Researcher: The target is the flagellar assembly factor FliW from Bacillaceae: MKIDTARFGEIDVHEERLMTFANGIPGLEHFKTYFLLPADDKDESPFYFLQSTEERGLCFFLADPFSFYPNYEVNLDNGTLDQLELKDPEHSLVLSILTVQGSLQDATMNLKAPLIFNTVARIGRQMVLKQEYGIKEPLLKQVAAQEGE

The starting binder is a nanobody, numbered sequentially along its chain: QVQLQESGGGLVAAGGSLRLSCAASGNVRTINTVGWYRQAPGKERELVASISKYGSTNYADSVKGRFTISRDNAKNTVYLAMASLKPEDTAVYYCAAKTLEFTSSGTLRIGPFNYWGQGTQVTVSS

In silico complex, binder last:
């Protein structure tokens, strides 16, 4: 499948990378279909793009929060588990929306409202966690602090 | 669940080289981090090297510059290339993994190193 995008030009997309957000993403509910791209095809990377198939200019920059916050936890209620059809952690993928203001040094992660995917059913949902996480947590420079001590 | 199987151990002369392999099976997509530990007789188990699912590596100071950890995603296998081996490298080497898991309460998290291989003996003769 070939898709025209503002950021990447024309790209060839495998159907397994297509993700359906049945109710869209909050604030952008009209757009339901996205595709998920690794940020770097040459090396494995914790960074991804989520590009709308319906609006060429709509693209999110994402990161795997577990790579930056090893103690991160996502409490899923039964309703969310049912909507995502999640029973097996092997099917799950958790990604946080990044806000970048110049460079990755200044980037922040939305740990409060991650995107949760079932990669087998090809569905996704943004979930606002009840846990005490922030919307603008630093991406880098977390290594020096011992949390909880 | 994840199963890990080490191979490649053996007897080698000081200054020699070996490559250990850790083959993963089962729910391999849940693996977040693979580590190589070693335990010499009478000593505590120590982390030697680790590699994340995205290729980030870490090494113990005692092996830095001599050991290289690497990953072949197509084979679900992690390697430990050991060069310039010394008698003090003699130990049982264990492969271990951290995985993404659901807790009993429905929480999704990265667990501790809960999955271990059986170990492979490396003996470095002087």
């Amino acid at each position: 499948m070939k898709i025209d995008t503002a950021r990447f030009g024309e790209i060839d997309v495998h159907e397994e990378r297509l993700m359906t957000f049945a109710n869209g993403i909050p604030g952008l509910e009209h757009f339901k279909t996205y595709f998920l791209l690794p940020a770097d095809d040459k090396d494995e990377s914790p960074f991804y793009f989520l590009q709308s198939t319906e609006e060429r200019g709509l693209c999110f920059f994402l990161a795997d929060p577990f790579s930056f916050y090893p103690n991160y936890e996502v409490n899923l209620d039964n309703g969310t588990l049912d909507q995502l059809e999640l029973k097996d952690p092997e099917h799950s993928l958790v990604l946080s929306i990044l806000t970048v203001q110049g460079s990755l040094q200044d980037a922040t992660m939305n740990l409060k409202a991650p995107l949760i995917f079932n990669t087998v059913a090809r569905i996704g949902r943004q979930m606002v966690l009840k846990q005490e996480y922030g919307i603008k947590e630093p991406l880098l420079k977390q290594v020096a602090a011992q949390e909880g001590e | 669940q994840v199963q890990l199987q080490e191979s490649g151990g053996g007897l080698v002369a000081a200054g020699g080289s070996l490559r250990l392999s850790c083959a993963a099976s089962g729910n391999v997509r849940t693996i977040n981090t693979v580590g190589w530990y070693r335990q010499a007789p009478g000593k505590e188990r120590e982390l030697v090297a680790s590699i994340s699912k995205y290729g980030s590596t870490n090494y113990a100071d005692s092996v830095k510059g001599r050991f290289t950890i690497s990953r072949d995603n197509a084979k679900n296998t992690v390697y430990l290339a050991m060069a310039s081996l010394k008698p003090e490298d003699t130990a049982v080497y264990y492969c271990a993994a951290k995985t993404l898991e659901f807790t009993s309460s429905g929480t999704l998290r990265i667990g501790p190193f809960n999955y271990w291989g059986q170990g492979t003996q490396v003996t470095v003769s002087s």

Where do they meet?

Modeller: The binder's CDR1 lies against target Pro89 and Glu90, and CDR2 against Asp64 and the Glu44 loop. CDR3 covers Phe66 and Leu81 and pairs with the target strand at Val74. Every structure and outcome here is computed, not measured.

Researcher: In the binder's CDR2, Lys53 forms a salt bridge with target Asp64, while Tyr54 hydrogen-bonds to Asp64 and lies against Glu44, Ser45, Pro46 and Ser67. CDR3's Arg109 grazes Phe66, Tyr72 and Glu73. What does Lys53Ser/Tyr54Lys/Arg109Gln do to complex formation?

Modeller: It is predicted to be strongly disfavoured. The binder shifts, Ser53 loses contact, Lys54 reaches target Tyr48 and Asp64, and Gln109 bonds to Asn75. These probably cannot replace the salt bridge and broad aromatic contact.

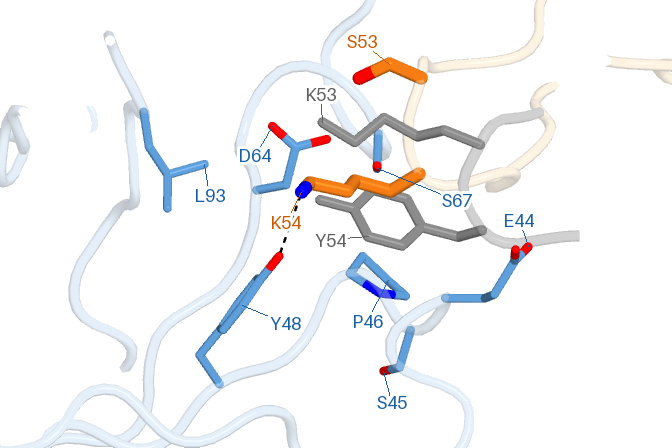
Tyr54Lys and Lys53Ser near Pro46, Tyr48 and Asp64, with old side chains gray, new ones orange and target residues blue. In every panel, a dashed line is a polar contact in that particular model; the text follows the consensus of the predictions, so the two can differ.

Researcher: CDR1's Gly26 has no regular partner. In CDR3, Thr107 touches target Glu73 and hydrogen-bonds to Asn75, and Leu108 pairs backbones with Val74. Does Gly26Arg/Thr107Tyr/Leu108Lys affect binding?

Modeller: It seems to: predicted binding weakens sharply, and no reliable placement emerges. Bulk or charge may disturb the strand pairing, but the changes cannot be separated.

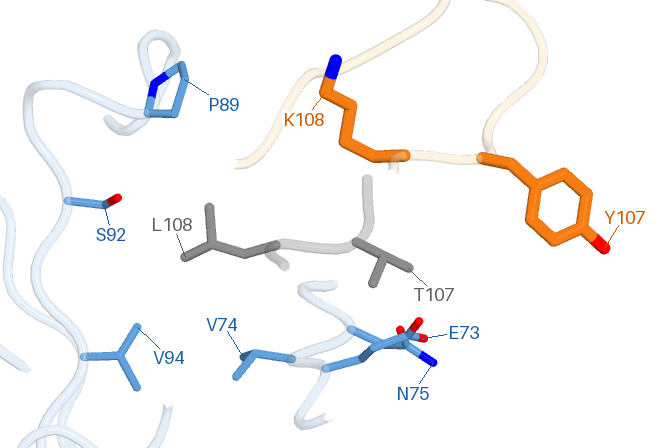
Leu108Lys and Thr107Tyr, laid onto the earlier pose, near Glu73, Val74 and Asn75.

Researcher: CDR3's Leu100 and Ile110 both rest against target Phe66. Is binding lost with Leu100Thr/Ile110Asn?

Modeller: Yes, predicted binding declines steeply. Asn110 still meets Phe66, but Thr100 only brushes Pro89 and Ser92. Polar side chains probably cover the ring poorly, even though binder Gly106 gains a backbone bond to target Leu76.

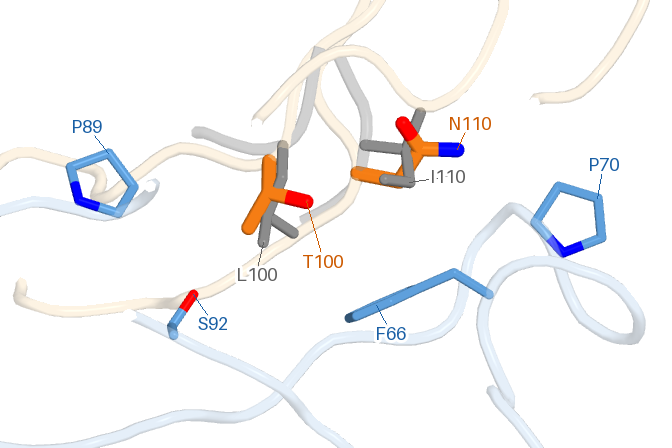
Ile110Asn and Leu100Thr near Phe66, Pro89 and Ser92.

Researcher: Neither Gly26 nor CDR2's Gly55 holds onto the target. Predict the effect of Gly26Tyr/Gly55Leu on complex formation.

Modeller: It is predicted to be about unchanged. Tyr26 hydrogen-bonds to target Glu90 and Leu55 touches Glu44, but binder Asn27 and Arg29 stop resting against Glu90. Gains and losses may cancel, and the starting design remains the running best.

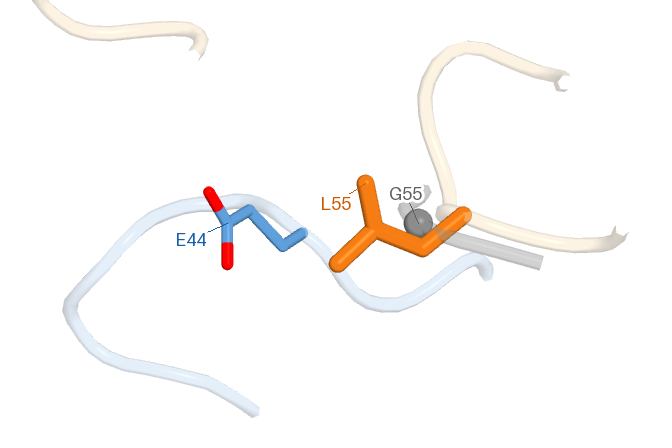
Gly55Leu beside Glu44.

Researcher: CDR1's Val28 grazes target Glu90, Thr107 bonds to Asn75, and Arg109 lightly touches the area around Glu73. Tell me whether Val28Tyr/Thr107Trp/Arg109His affects binding.

Modeller: It appears to: predicted binding is much weaker, with no dependable arrangement of the complex. This is another ring at 107, though the accompanying changes could also matter.

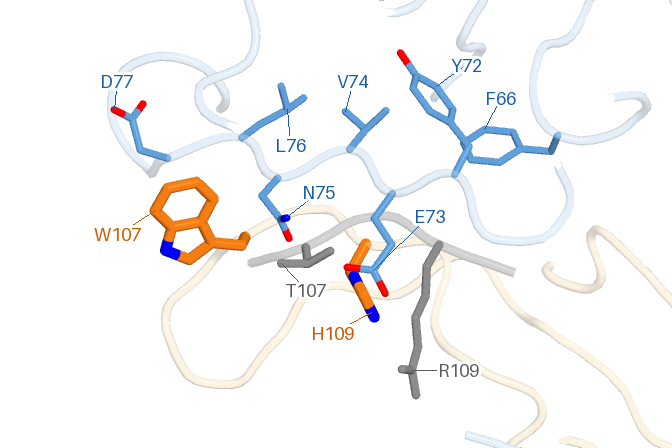
Thr107Trp and Arg109His near Tyr72, Glu73 and Asn75.

Researcher: CDR1's Arg29 lies against target Glu90, and Leu100 against Phe66. Is binding lost with Arg29Ser/Leu100Tyr?

Modeller: Yes, a large decline is predicted. Ser29 hardly reaches Glu90. Tyr100 keeps Phe66 and hydrogen-bonds to Asp64, while binder Lys53 loses its salt bridge there. The tyrosine may be displacing a better partner.

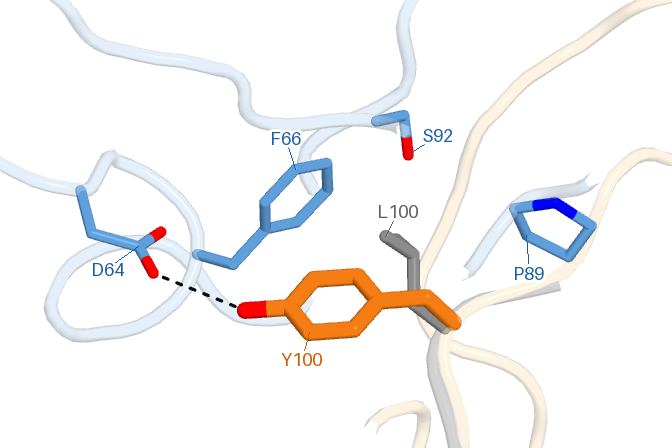
Leu100Tyr near Asp64 and Phe66.

Researcher: Tyr54 spans the target's Glu44 loop and Asp64, while CDR3's Glu101 skims Pro89. How does complex formation fare with Tyr54Arg/Glu101Phe?

Modeller: It is predicted to be disfavoured. The binder moves, and neither new residue keeps a contact. Despite the acidic surroundings, positive charge seems no substitute for tyrosine's ring and hydroxyl.

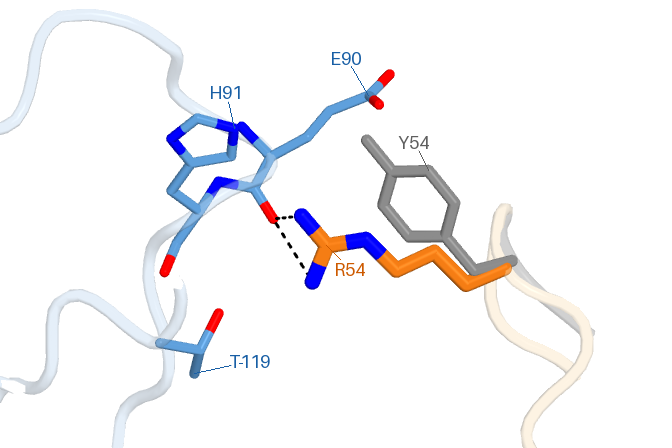
Tyr54Arg, with the old binder laid onto the new pose, near Glu90, His91 and Thr119.

Researcher: CDR1's Thr30 sits against target Pro89 and Glu90, Arg109 grazes Glu73, and Ile110 covers Phe66. Does Thr30Trp/Arg109Lys/Ile110Arg affect binding?

Modeller: It seems to: predicted binding weakens greatly. Trp30 keeps the same partners and Lys109 touches Glu73, but Arg110 leaves Phe66 for Pro70. Losing that hydrophobic contact is one plausible cause.

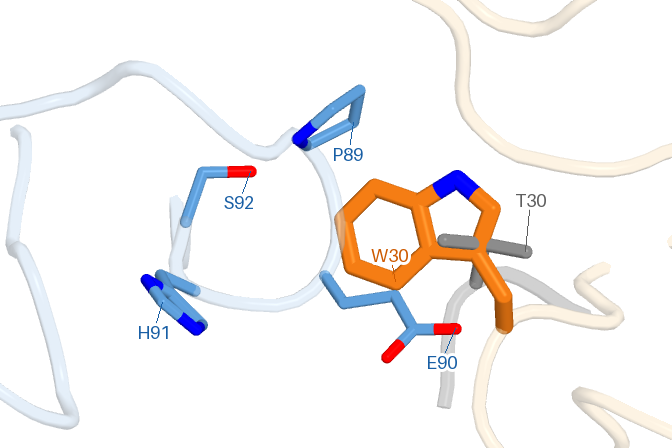
Thr30Trp beside Pro89 and Glu90.

Researcher: Arg29 contacts target Glu90, and Thr107 contacts Glu73 and Asn75. Is binding lost with Arg29His/Thr107Phe?

Modeller: Yes, predicted binding falls heavily, and the binder's position becomes uncertain. Tyrosine, tryptophan and phenylalanine at 107 all accompany this result, suggesting that rings fit badly there, although none appears alone.

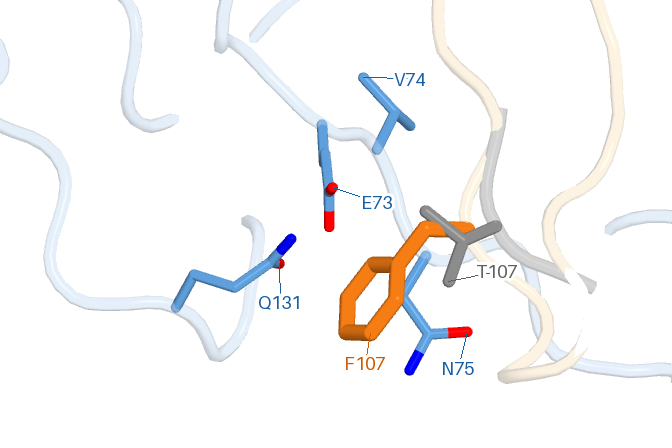
Thr107Phe near Glu73, Val74 and Asn75.

Researcher: Val28 brushes target Glu90, Lys53 pairs with Asp64, and CDR3's Phe102 sits against Leu81, Lys87, Asp88 and Pro89. Predict complex formation with Val28Ile/Lys53Arg/Phe102Trp.

Modeller: It is expected to be disfavoured. Ile28 remains peripheral, and Trp102 touches Leu76, Leu81, Leu86 and Pro89. Arg53 keeps the charge but scarcely reaches Asp64, so the missing salt bridge may outweigh the new hydrophobic contacts.

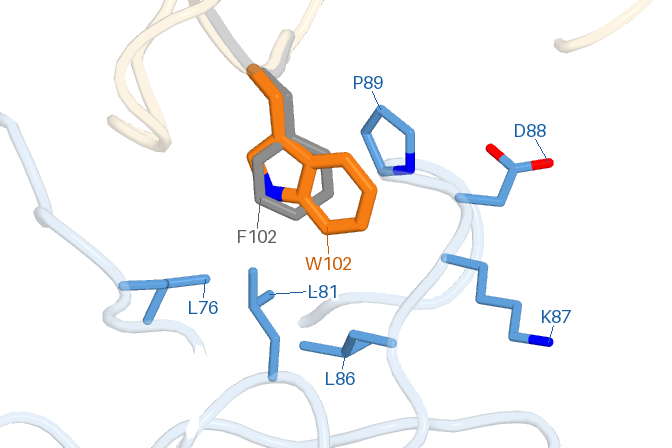
Phe102Trp among Leu76, Leu81, Leu86 and Pro89.

Researcher: Gly26 is free, Thr30 meets target Pro89 and Glu90, and Leu108 pairs with Val74. Tell me whether Gly26Phe/Thr30Lys/Leu108Ile affects binding.

Modeller: It appears to: predicted binding weakens markedly. No trustworthy pose results, so there are no contacts to explain why.

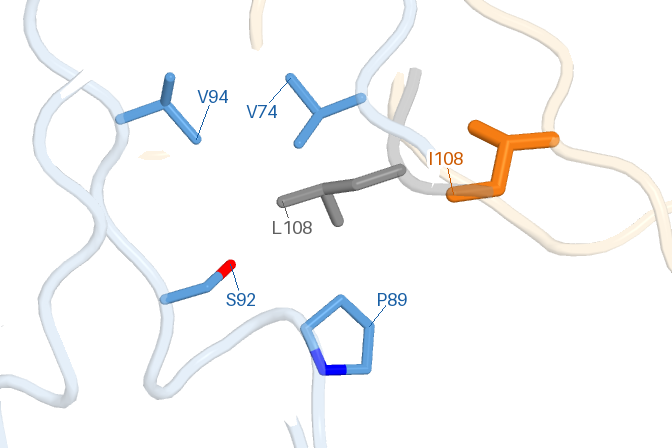
Leu108Ile, laid onto the earlier pose, near Val74, Ser92 and Val94.

Researcher: CDR3's Thr99 has no lasting target contact, Phe102 lies between target Leu81 and Pro89, and Thr107 bonds to Asn75. Is binding lost with Thr99Val/Phe102Leu/Thr107Val?

Modeller: No, predicted binding improves, making this the running best. Val99 stays clear of the target, Leu102 touches Leu81, Lys87 and Pro89, and Val107 keeps Glu73 without the Asn75 bond. The smaller leucine may seat the loop better. Binder Gly106 bonds to Leu76, but it also does so in poorer variants.

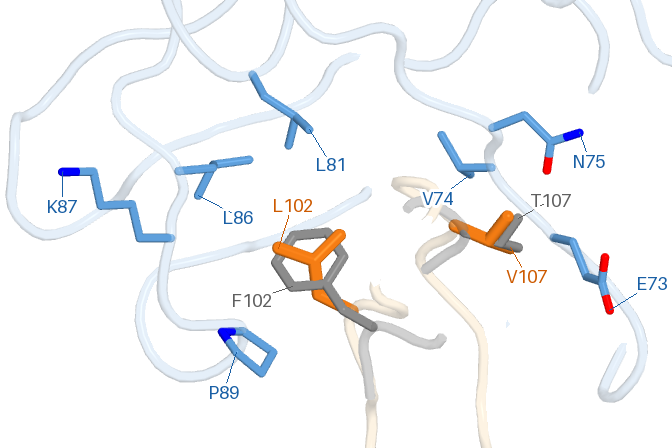
Phe102Leu and Thr107Val near Glu73, Asn75, Leu81 and Pro89.

Researcher: In that design, Thr30 meets target Pro89 and Glu90, Leu100 meets Phe66, and CDR3's Ser105 grazes Leu76. What does Thr30Leu/Leu100Phe/Ser105Pro do to complex formation?

Modeller: It is predicted to be strongly disfavoured. Leu30 and Phe100 keep their partners, and Pro105's backbone bonds to target Asn78. However, the binder shifts, and its Val28 and Arg29 lose backbone bonds to Glu90. A new Arg29 salt bridge with Glu90 apparently cannot compensate.

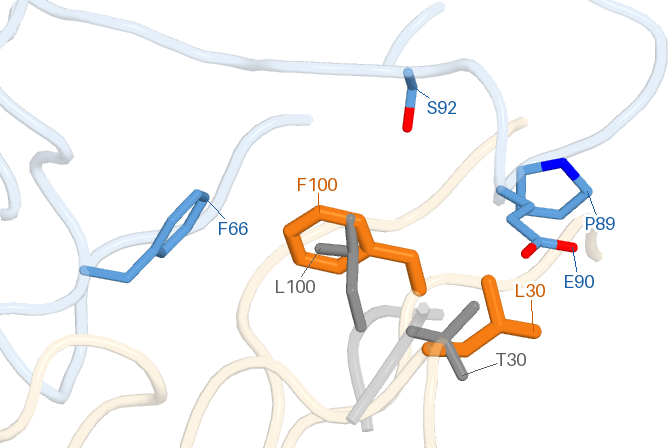
Leu100Phe and Thr30Leu near Phe66, Pro89 and Glu90.

Researcher: CDR1's Thr33 stays off the target, Leu102 touches target Leu81, Lys87 and Pro89, and Val107 touches Glu73. Does Thr33Ile/Leu102Phe/Val107Thr affect binding?

Modeller: It seems to: predicted binding weakens. Ile33 finds no partner, and Thr107 regains the Asn75 bond. Phe102 trades Lys87 for Asp88, while binder Leu108 loses target Ser92. That fits a preference for leucine at 102, though Ile33 could contribute.

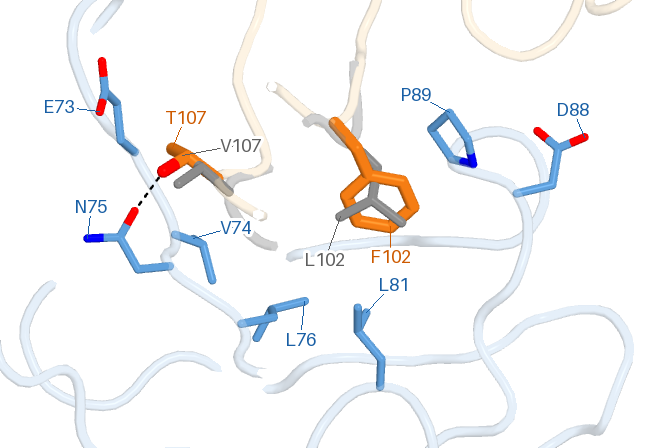
Leu102Phe and Val107Thr near Asn75, Leu81, Asp88 and Pro89.

Researcher: Thr30 rests against target Pro89 and Glu90. Leu108 pairs with Val74 and contacts Leu76 and Ser92. Is binding lost with Thr30Ala/Leu108Trp?

Modeller: Yes, predicted binding drops sharply, and the binder docks differently. Ala30 only skims Glu90, while Trp108 touches Pro89 and pairs with Leu76 instead of Val74. Its bulk may push the strands out of register.

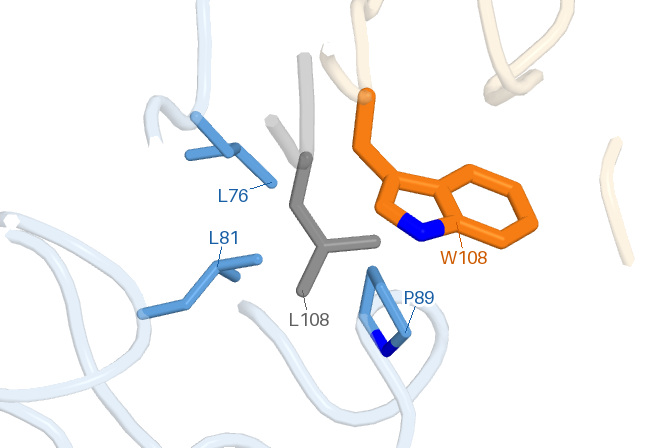
Leu108Trp, with the old binder laid onto the new pose, near Leu76, Leu81 and Pro89.

Researcher: Leu102 contacts target Leu81, Lys87 and Pro89, and Leu108 contacts Val74, Leu76 and Ser92. Predict complex formation with Leu102Val/Leu108Tyr.

Modeller: It is expected to be disfavoured. Val102 retains only Pro89. Tyr108 keeps its pairing and spreads onto Leu81 and Pro89, while binder Thr30 loses Pro89. Valine may be too short, and tyrosine an imperfect filler for the gap.

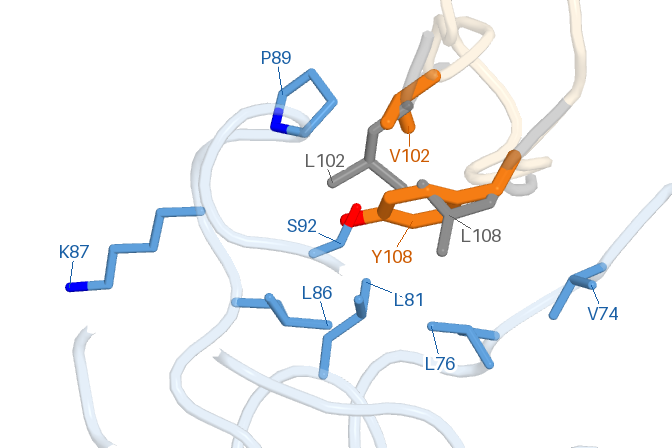
Leu108Tyr and Leu102Val near Val74, Leu81 and Pro89.

Researcher: Tyr54 here covers the target's Glu44 loop and bonds to Tyr48 and Asp64, with both leucines placed as before. Tell me whether Tyr54Ile/Leu102Phe/Leu108Ile affects binding.

Modeller: It appears to: predicted binding is far weaker. Ile54 moves to target Ser67 and Phe68, Phe102 loses Lys87, and Ile108, still paired with Val74, meets Phe66, Leu76 and Val94. The binder slides, losing CDR1's backbone bonds to Glu90, perhaps because tyrosine no longer anchors CDR2.

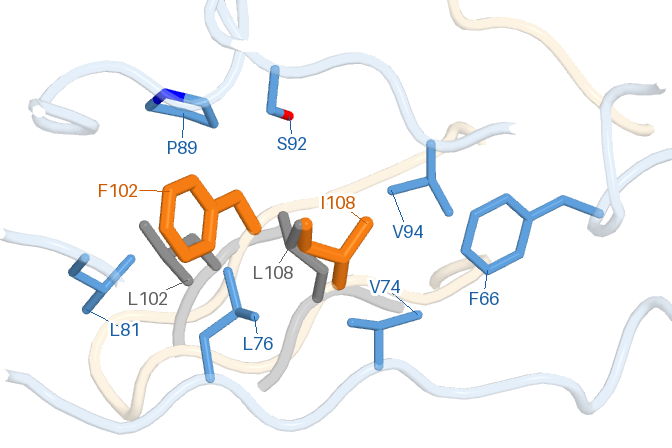
Leu108Ile and Leu102Phe near Phe66, Val74, Leu81 and Val94.

Researcher: CDR1's Asn27 lies against target Glu90, and Val107 against Glu73. Is binding lost with Asn27Lys/Val107Thr?

Modeller: No, predicted binding improves, and this becomes the running best. Lys27 keeps Glu90 and forms a salt bridge with Asp88, while Thr107 restores the Asn75 hydrogen bond. Both suit their polar partners, but neither can be credited alone.

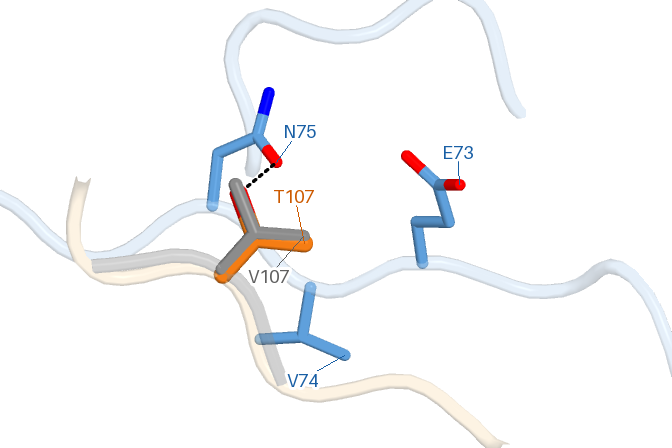
Val107Thr beside Glu73, Val74 and Asn75.

Researcher: Which design is best overall?

Modeller: That one, with a confidently modelled interface and much better predicted binding than the start. It carries Asn27Lys/Thr99Val/Phe102Leu, with threonine back at 107: QVQLQESGGGLVAAGGSLRLSCAASGKVRTINTVGWYRQAPGKERELVASISKYGSTNYADSVKGRFTISRDNAKNTVYLAMASLKPEDTAVYYCAAKVLELTSSGTLRIGPFNYWGQGTQVTVSS

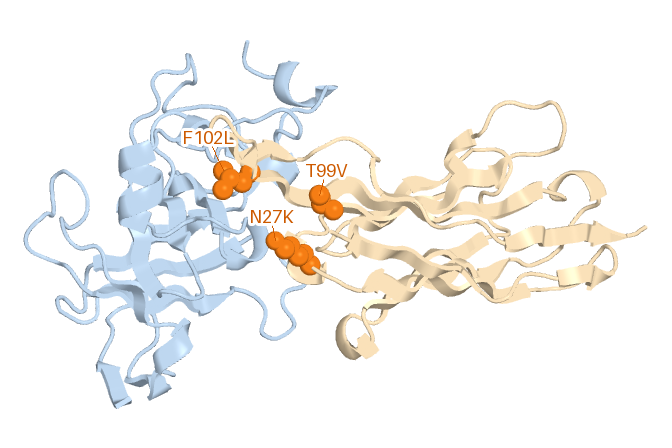
The final complex, target pale blue and binder pale orange, with side chains that differ from the start as orange spheres.

Researcher: What does this target want from a binder?

Modeller: Most changes come in groups, so individual preferences are inferences. The predictions favour aliphatic side chains in CDR3: Leu100 and Ile110 against target Phe66, Leu102 between Leu81 and Pro89, and Leu108 against Leu76 and Ser92. The binder's backbone at 106 and 108 pairs with target Leu76 and Val74, with a small residue between them, such as threonine for Asn75.

Around this core, they favour matching the target's acids: Lys27 with Asp88, Lys53 with Asp64, and Arg109 with Glu73. Binder Tyr54 covers the Glu44 loop and bonds to Asp64, while the backbones of Val28 and Arg29 hold Glu90, with Thr30 alongside.

They argue against rings at 100, 107 and 108, polar replacements facing Phe66, and replacing Lys53 or Tyr54, even with another positive residue. New contacts seldom seem to repay disturbing these anchors.